The target is a polyketide cyclase from Bacteroidales.

Target sequence: MAKYESSVKQVNAPVERVYSVISDLERLRPVIEMAQNNEMIKEKLREAGQDPAQLEKLKDMNLTSDRVSFPAPMVGEVAVAIIEREENKCVKFETEKSPIDANLWIQVLPVTDTTSKMRVTLKADLNPMMKMILGSKLEKGIDQFADMLCMLPYNFI

Starting nanobody, numbered sequentially along the chain: QVQLVETGGGLVQAGGSLRLSCAASGNISRILIMGWFRQAPGKQRELVAAIDIGLIAKYADSVKGRFTISRDNTKGSVYLQMNSLKPEDTAVYYCAAVSLLSPGRVRWYWGRGTQVTVSS

Predicted starting complex, target first:
């Protein structure tokens, strides 16, 4: 299993707000929609060295409380589900439909009464050609995903 | 139902060059990644180079700067240009492809291999 971790990211929201959104993916949808219409969030992504066009990929997601699916080129529907919830600490995802078997953790911790920190970890079972091709893309992509998550407007829902 | 056929192997002097070709036939539209493996006598098969459908190529450290992989998605062909060959490159070279069989499932396909012999 290959392991990829983001750096630790600051979130300008209490840990309870962040957890309530990431642990119930129906709550995530309106937060993402707000972010997609917010030029300040897009500019903060650019300042972090990220491409704000990545927010547009989130439009294609189908979300339930515990499941997300999206179309992927050549693969068809890819799906992941929440399989573990640790209140105010961690949400664990596992692939349901994917050419790659993987788990993803979103870990959160309080910093102040109004701020928290977050890290994203991916463990994936990659065949040798996928590891050779995808390894650096996955490492960078996990860090970009964490950047996008930490910049979402958790306080406005 | 993908078949892979390698050509271009042979005997070459150290410092020389060879170009390997691999033609894929059958249901080639589902191929995600193509690549080259090699196996020297008494050794495990090792990945040499891989290239995805977006033409992103990656190489084993032992061949970087000397080998170039390329791919024609329309023909379903993959190529390996091998320059500055060393006796250590002597092996049977296998074309490989990873194809999407069904959602969540991938399948490997392998060619029969082509012998490359580098004399000192």
């Amino acid at each position: 299993m290959a392991k990829y971790e983001s750096s630790v990211k600051q979130v300008n929201a209490p840990v309870e707000r962040v957890y309530s959104v990431i642990s119930d993916l129906e709550r995530l949808r309106p937060v993402i929609e707000m972010a997609q219409n917010n030029e300040m969030i897009k500019e903060k992504l650019r300042e972090a060295g990220q491409d704000p066009a990545q927010l547009e990929k989130l439009k294609d997601m189908n979300l339930t409380s515990d499941r997300v699916s999206f179309p992927a080129p050549m693969v068809g529907e890819v799906a992941v589900a929440i399989i573990e919830r640790e209140e105010n600490k961690c949400v664990k995802f596992e692939t349901e439909k994917s050419p790659i078997d993987a788990n993803l953790w979103i870990q959160v911790l309080p910093v102040t009464d109004t701020t928290s920190k977050m890290r994203v970890t991916l463990k994936a079972d990659l065949n040798p050609m996928m590891k050779m091709i995808l390894g650096s893309k996955l490492e960078k992509g996990i860090d970009q995903f964490a950047d996008m998550l930490c910049m979402l407007p958790y306080n406005f829902i | 139902q993908v078949q892979l056929v390698e050509t271009g192997g042979g005997l070459v002097q150290a410092g020389g060059s060879l170009r390997l070709s691999c033609a894929a036939s059958g249901n080639i539209s589902r191929i995600l990644i193509m690549g080259w493996f090699r196996q020297a006598p008494g050794k495990q098969r090792e990945l040499v180079a891989a290239i995805d459908i977006g033409l992103i190529a990656k190489y084993a450290d032992s061949v970087k700067g000397r080998f170039t992989i390329s791919r024609d998605n329309t023909k379903g062909s993959v190529y390996l240009q091998m320059n500055s060959l060393k006796p250590e490159d002597t092996a049977v070279y296998y074309c490989a492809a990873v194809s999407l069989l069904s959602p969540g499932r991938v399948r490997w396909y392998w060619g029969r291999g082509t012998q490359v012999t580098v004399s000192s």

All structures and binding outcomes here are computational predictions, not measurements.

## Trial 1

I53L changes a CDR2 isoleucine that rests on target Met74. In simulations of the complex, the variant is predicted to bind about as favorably as the starting design, which remains the baseline. Leu53 keeps the contact, suggesting that either aliphatic shape fits. Binder Leu32 leaves target Met74, and binder Asp52 loses its salt bridge to target Lys137, at no evident net cost.

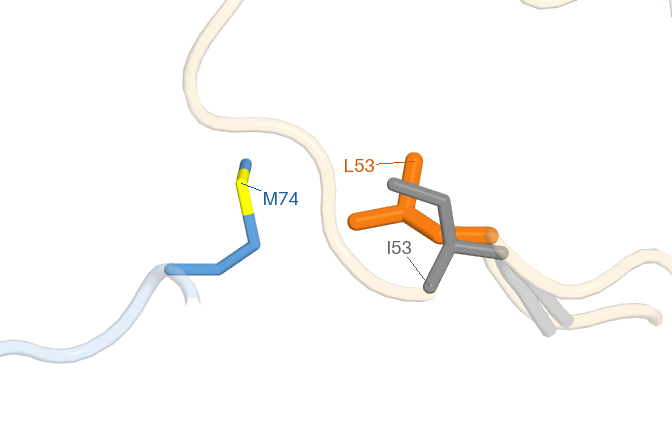
I53L beside target Met74, with the old side chain gray, the new one orange and the target blue. In every panel, a dashed line is a polar contact in that particular model; only those that persist from model to model count as bonds in the text.

## Trial 2

A50I/L100Y enlarges CDR2 Ala50, which contacts target Met129 and Ile133, and CDR3 Leu100, which contacts target Val75. Predicted binding is greatly weakened relative to the baseline, and the pair is dropped. No reliable pose emerges. Crowding is plausible, but either mutation could be responsible.

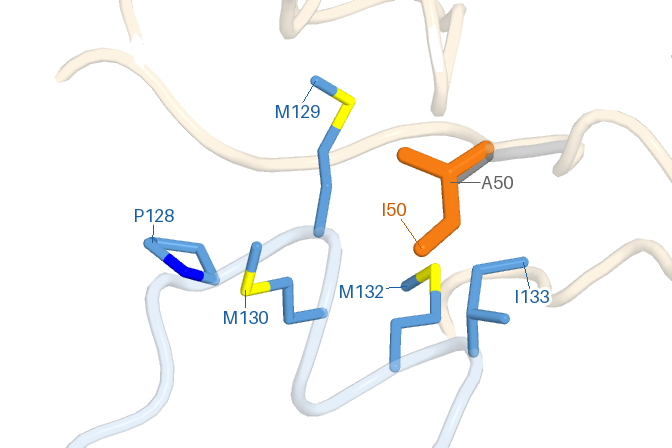
A50I overlaid on the earlier pose, near target Met129, Met130 and Ile133.

## Trial 3

G104A/V106F alters CDR3, where Gly104 grazes target Ser98 and Pro99, and Val106 lies against that proline. Modelled binding rises sharply, and the variant becomes the baseline. Ala104 meets target Val75, while Phe106 covers target Pro99, Ile100 and Met130. Binder Phe37, Ala96 and Leu100 gain contacts with target Pro128, Met129 and Met74, respectively, although binder Asp52 loses its salt bridge. Broader nonpolar packing may explain the gain, which cannot be assigned to either mutation alone.

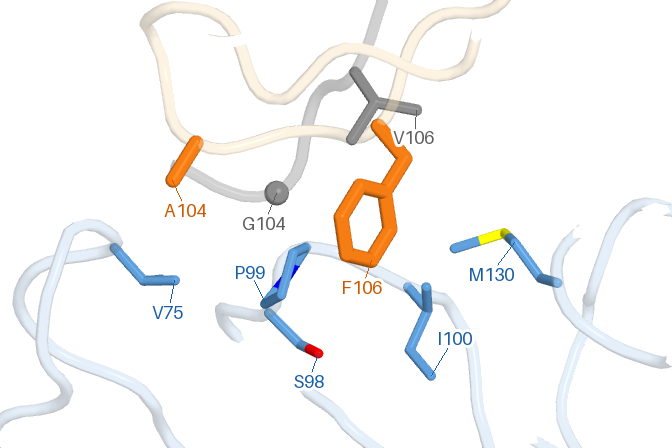
G104A/V106F with target Val75, Pro99, Ile100 and Met130.

## Trial 4

I33K replaces a CDR1 isoleucine lying against target Met129, Met130 and Ile133. Per the model, it probably impairs recognition severely, so the baseline stands. The variant has no dependable pose, likely because this hydrophobic patch offers no partner for a buried charge.

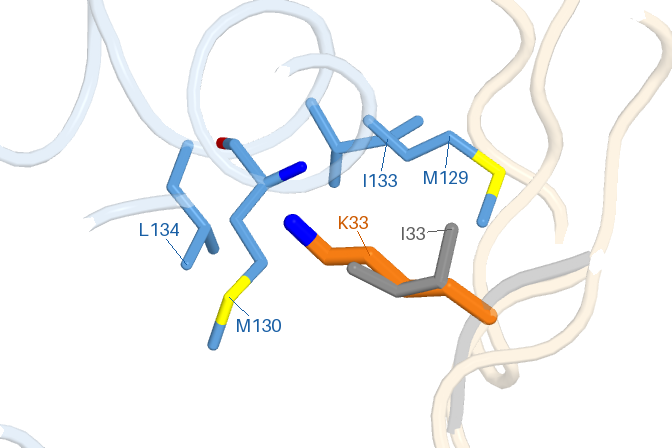
I33K overlaid on the earlier pose, facing target Met129, Met130, Ile133 and Leu134.

## Trial 5

K58N/V98A changes CDR2 Lys58, which contacts target Met132 and Ile133, and CDR3 Val98, which skims target Asn127, Met129 and Met130. In simulations, the variant is predicted to bind far less favorably than the baseline and is discarded. Asn58 retains both contacts and adds a hydrogen bond to the target Met132 backbone, while Ala98 loses only a marginal contact with target Met130. These small differences do not explain so large a decline.

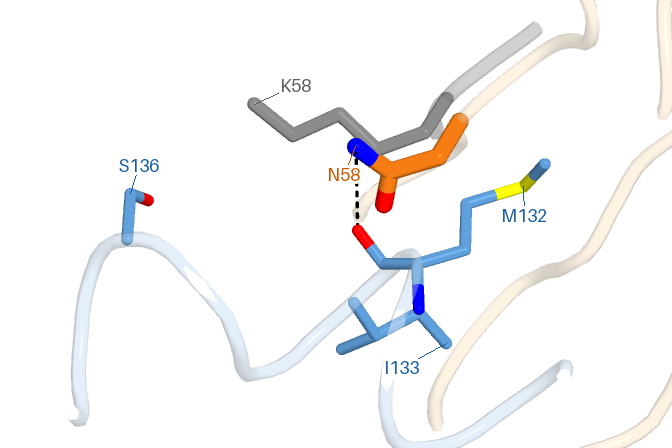
K58N with target Met132, Ile133 and Ser136.

## Trial 6

R30G/D52S/F106V spans all three CDRs. Arg30 hydrogen-bonds to the target Met74 backbone, Asp52 touches target Ile133, and Phe106 covers target Pro99, Ile100 and Met130. Predicted binding is essentially unchanged, and the baseline stays. Gly30 makes no steady contact, and Ser52 still meets target Ile133. Val106 gives up target Ile100 but forms a backbone hydrogen bond with target Pro99. The original side chains appear dispensable, though opposing effects could cancel.

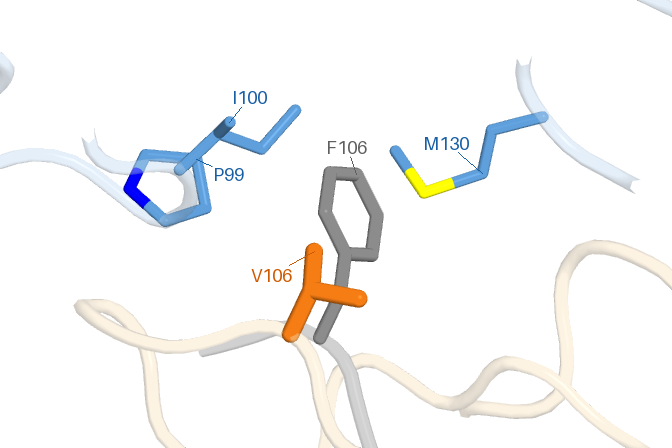
F106V with target Pro99, Ile100 and Met130.

## Trial 7

A50T/R105W/F106Y alters Ala50, against target Met129 and Ile133; Arg105, just reaching target Pro99; and Phe106, on target Pro99, Ile100 and Met130. Computed binding falls steeply, and none of the mutations is kept. No trustworthy pose results. Added bulk or hydroxyl groups may suit these nonpolar sites poorly, and this is the second steep decline involving a larger residue at binder position 50.

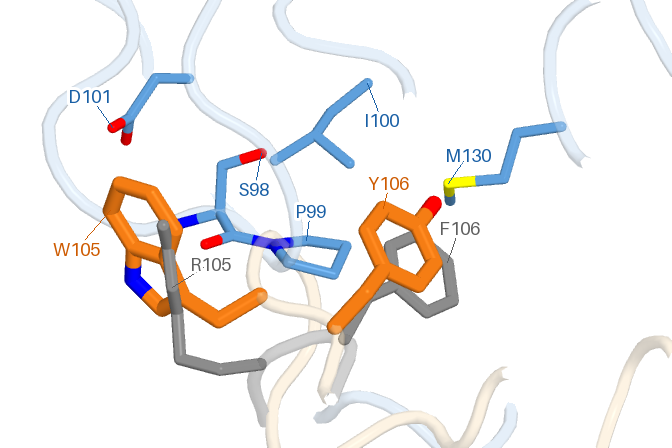
R105W/F106Y overlaid on the earlier pose, near target Pro99, Ile100, Asp101 and Met130.

## Trial 8

I33K/A50G/A96H changes three residues surrounding target Met129. Ile33 and Ala50 also contact target Ile133, and Ile33 reaches target Met130. The model indicates that recognition is probably severely impaired, and the baseline is retained. The binder cannot be placed with confidence. I33K was damaging alone, so the result says little about the other two mutations.

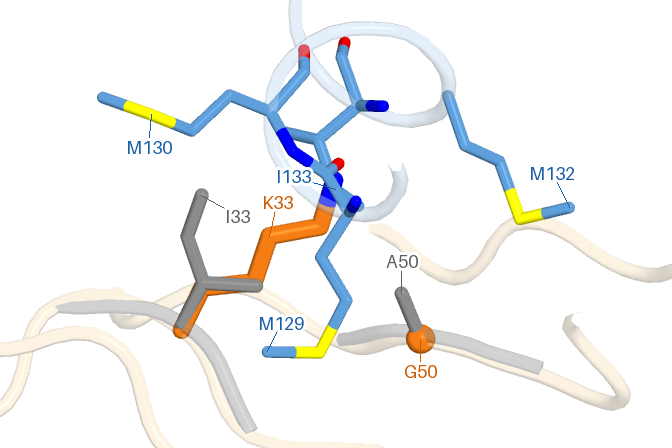
I33K/A50G overlaid on the earlier pose, with target Met129, Met130, Met132 and Ile133.

## Trial 9

W108L replaces a CDR3 tryptophan resting on target Asn127 and Pro128. In the simulated complex, the variant is predicted to bind more favorably than the baseline and replaces it. Leu108 keeps only the asparagine contact, while binder Val98 now packs against target Met129. Removing the bulky ring may let neighboring residues settle closer to the target helix.

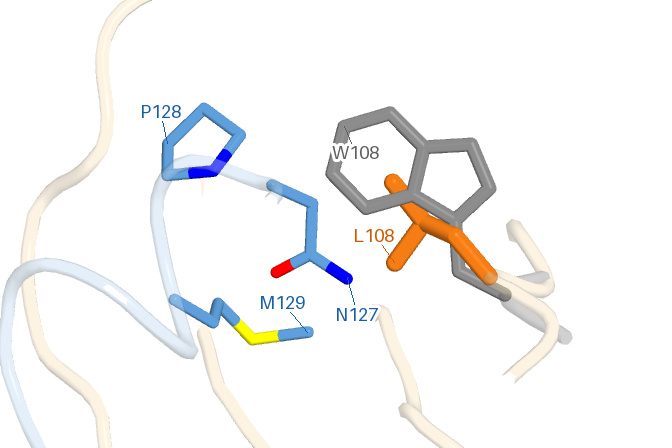
W108L with target Asn127, Pro128 and Met129.

## Trial 10

D52E/V98L lengthens Asp52, which touches target Ile133, and Val98, which contacts target Met129 and Met130. The prediction is weaker binding than the baseline, and the pair is set aside. Glu52 keeps its contact, but Leu98 retains only target Met130. Binder Ala104 gains target Pro99, while binder Arg105 loses its interactions with target Ser98, Pro99 and Asp101. The larger leucine may displace CDR3, although its effect is not isolated.

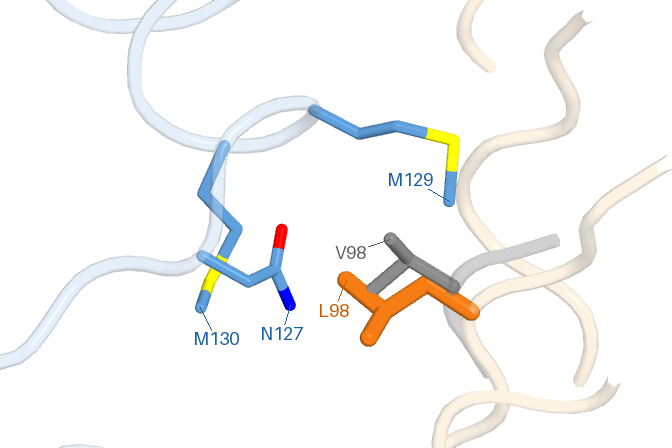
V98L with target Asn127, Met129 and Met130.

## Trial 11

R105S/L108Q changes two CDR3 residues. Arg105 hydrogen-bonds to the target Ser98 backbone, lies on target Pro99 and forms a salt bridge with target Asp101; Leu108 touches target Asn127. Modelled binding goes down, and the baseline holds. Ser105 only brushes the proline, while Gln108 hydrogen-bonds to target Asn127 and contacts target Met129. Binder Arg30 and Phe106 lose hydrogen bonds, and binder Val98 leaves target Met130. Losing arginine's reach and charge is a likely cause.

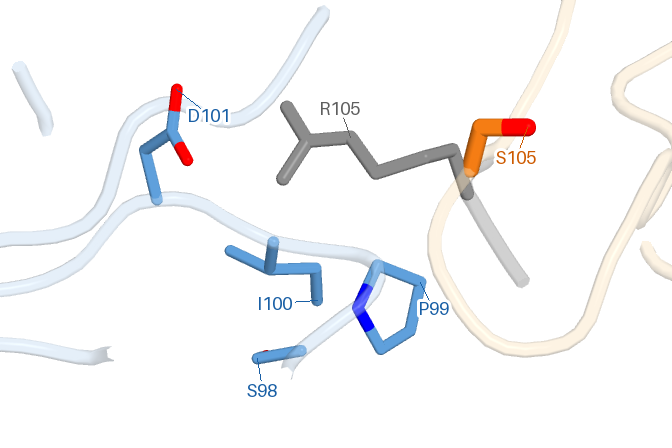
R105S with target Ser98, Pro99, Ile100 and Asp101.

## Trial 12

D52S/L108Q replaces Asp52, on target Ile133, and Leu108, on target Asn127. Per the model, recognition probably remains intact, and the baseline is unchanged. Ser52 preserves its contact, and Gln108 again engages target Asn127 and Met129. Tolerance of glutamine here points to R105S as the likelier source of the preceding decline.

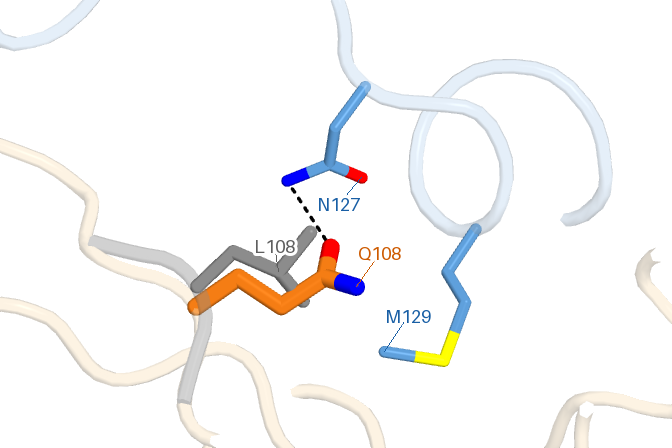
L108Q with target Asn127 and Met129.

## Trial 13

F106N replaces the ring covering target Pro99, Ile100 and Met130, at a position whose backbone hydrogen-bonds to that proline. From simulations, the variant is expected to bind less favorably than the baseline and is not kept. Asn106 instead contacts target Asp125 and makes a backbone hydrogen bond with target Asn127. Binder Ile53 gains target Met74, and binder Leu100 gains target Pro99. The rearrangement suggests that a polar amide cannot hold this hydrophobic site.

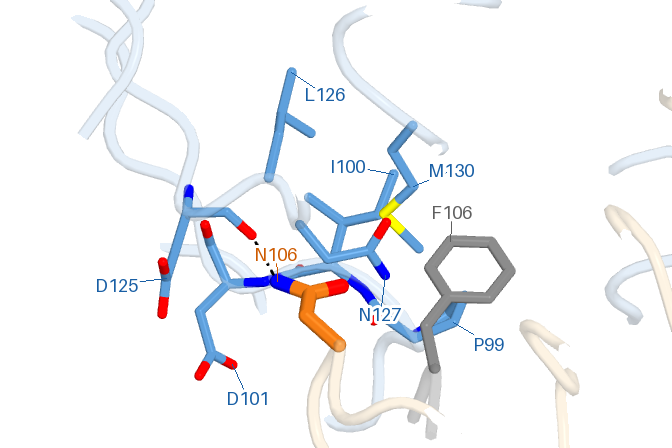
F106N, with the old binder overlaid on the new pose, near target Pro99, Asp125, Asn127 and Met130.

## Trial 14

L100Q changes the CDR3 leucine lying against target Met74 and Val75. Predicted binding is much weaker than for the baseline, which stays. Gln100 only grazes target Val75 and Pro99. Binder Val98 loses target Met130, and binder Arg105 loses target Ser98 and Pro99. Leucine probably serves as a hydrophobic anchor that positions the surrounding loop.

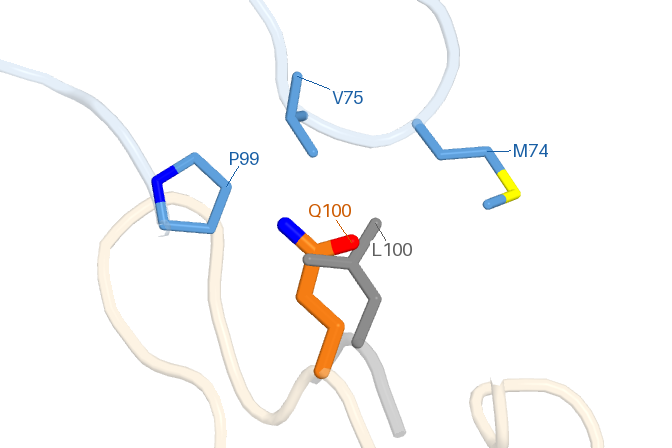
L100Q with target Met74, Val75 and Pro99.

## Trial 15

P103D/A104G/F106V changes Pro103, which has no steady target contact, and restores two starting residues. Ala104 now only skims target Val75, Ser98 and Pro99, while Phe106 covers target Pro99, Ile100 and Met130. Computed binding goes up, and the variant becomes the baseline.

Asp103 makes no steady contact, and Gly104 remains marginal. Val106 keeps the backbone hydrogen bond and the packing, except at target Ile100, which binder Arg105 picks up. An effect on loop shape is possible, but the contacts do not explain why undoing a previously favorable pair now accompanies a gain.

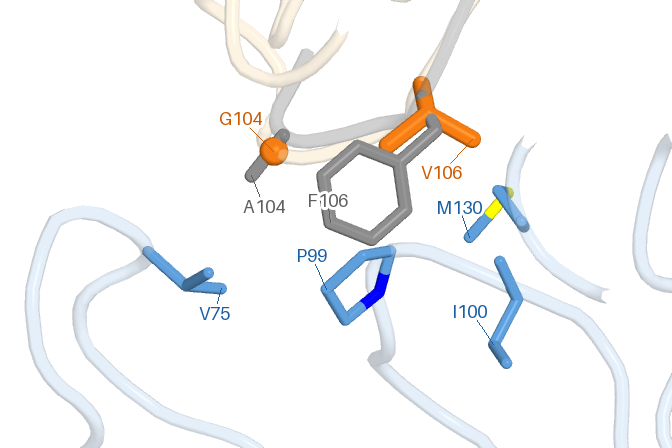
A104G/F106V with target Val75, Pro99, Ile100 and Met130.

## Trial 16

I56E/Y59N alters CDR2 residues that lightly touch target Ile133 and Met132, respectively. According to the model, recognition is probably unaffected, and the baseline remains. Glu56 forms a salt bridge with target Lys137, Asn59 stays peripheral, and binder Lys58 loses target Ile133. The charge pair may be worth little at the interface edge, or the lost packing may offset it.

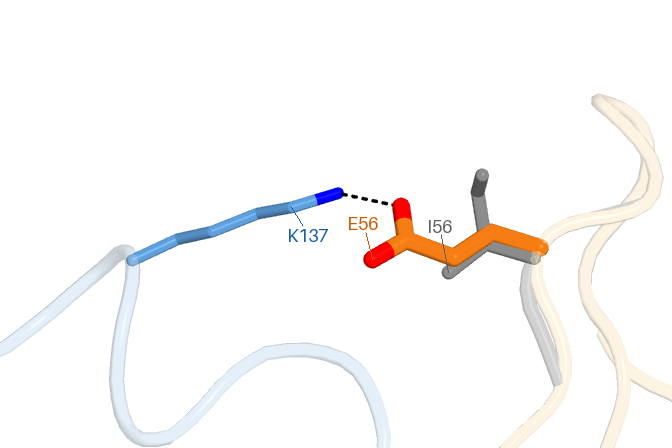
I56E with target Lys137.

## Trial 17

L108Q, now alone, replaces the leucine touching target Asn127. The simulated variant is predicted to bind about as favorably as the baseline and is not adopted. Gln108 hydrogen-bonds to that asparagine and contacts target Met129, while binder Arg105 loses target Ile100. The hydrogen bond may only repay the cost of stripping water from the amide.

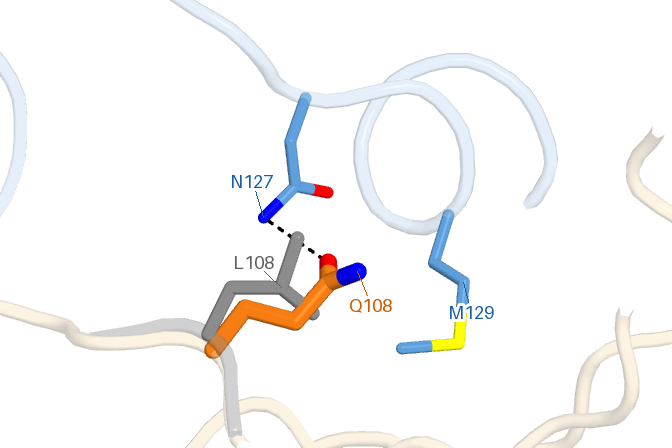
L108Q beside target Asn127 and Met129.

## Trial 18

I56P changes the CDR2 isoleucine that brushes target Ile133. Predicted binding is weakened relative to the baseline, and the mutation is dropped. Pro56 keeps the light contact, but binder Arg105 loses target Ile100 and binder Leu108 loses target Asn127. Proline's backbone constraint may shift how the nanobody sits.

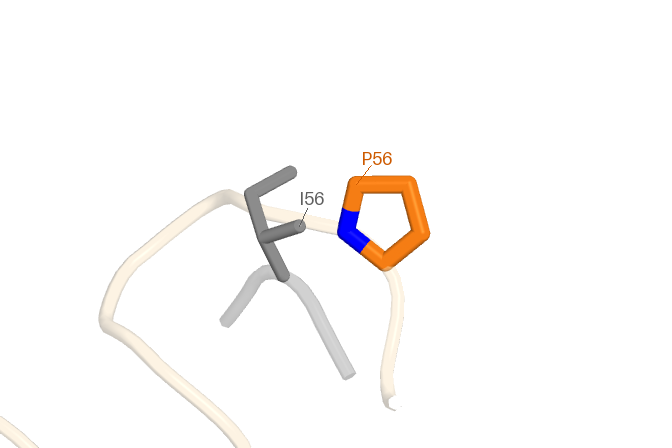
I56P, with no target residue near enough to be drawn.

## Final design and target preferences

The best design comes from trial 15 and is predicted to bind far better than the start. It carries P103D/W108L, since G104A/V106F was adopted and later reversed.

Final sequence: QVQLVETGGGLVQAGGSLRLSCAASGNISRILIMGWFRQAPGKQRELVAAIDIGLIAKYADSVKGRFTISRDNTKGSVYLQMNSLKPEDTAVYYCAAVSLLSDGRVRLYWGRGTQVTVSS

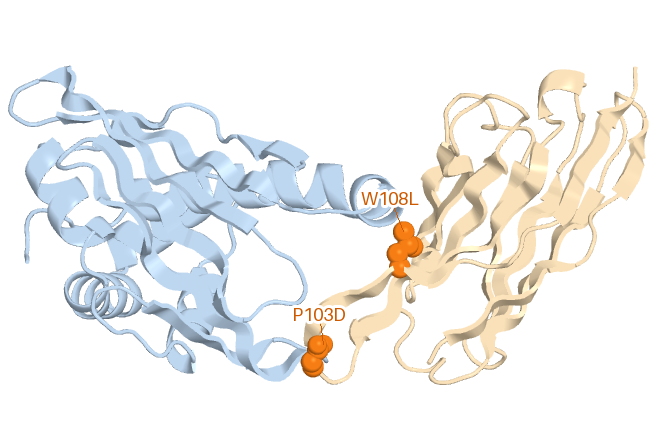
The final complex, with the target pale blue, the binder pale orange and the P103D/W108L side chains as orange spheres.

The predictions favor close, largely nonpolar packing around the target helix bearing Pro128, Met129, Met130, Met132 and Ile133. Binder Ile33, Phe37, Leu47, Ala50, Lys58, Ala96 and Val98 supply most of it. In CDR3, the favored residues are leucine at 100 against target Met74 and Val75, arginine at 105 reaching target Ser98 and Asp101, and valine or phenylalanine at 106 against target Pro99 and Met130. At binder position 108, leucine outperforms tryptophan and glutamine does about as well as leucine, while position 52 appears to accept aspartate or serine.

The predictions disfavor lysine at binder position 33, polar amides at 100 or 106, and proline at 56. Resizing binder Ala50 or Val98 also looks risky, although that evidence comes only from combined mutations. Extra hydrogen bonds or salt bridges at the rim bring no clear predicted gain, so preserving the hydrophobic fit takes priority.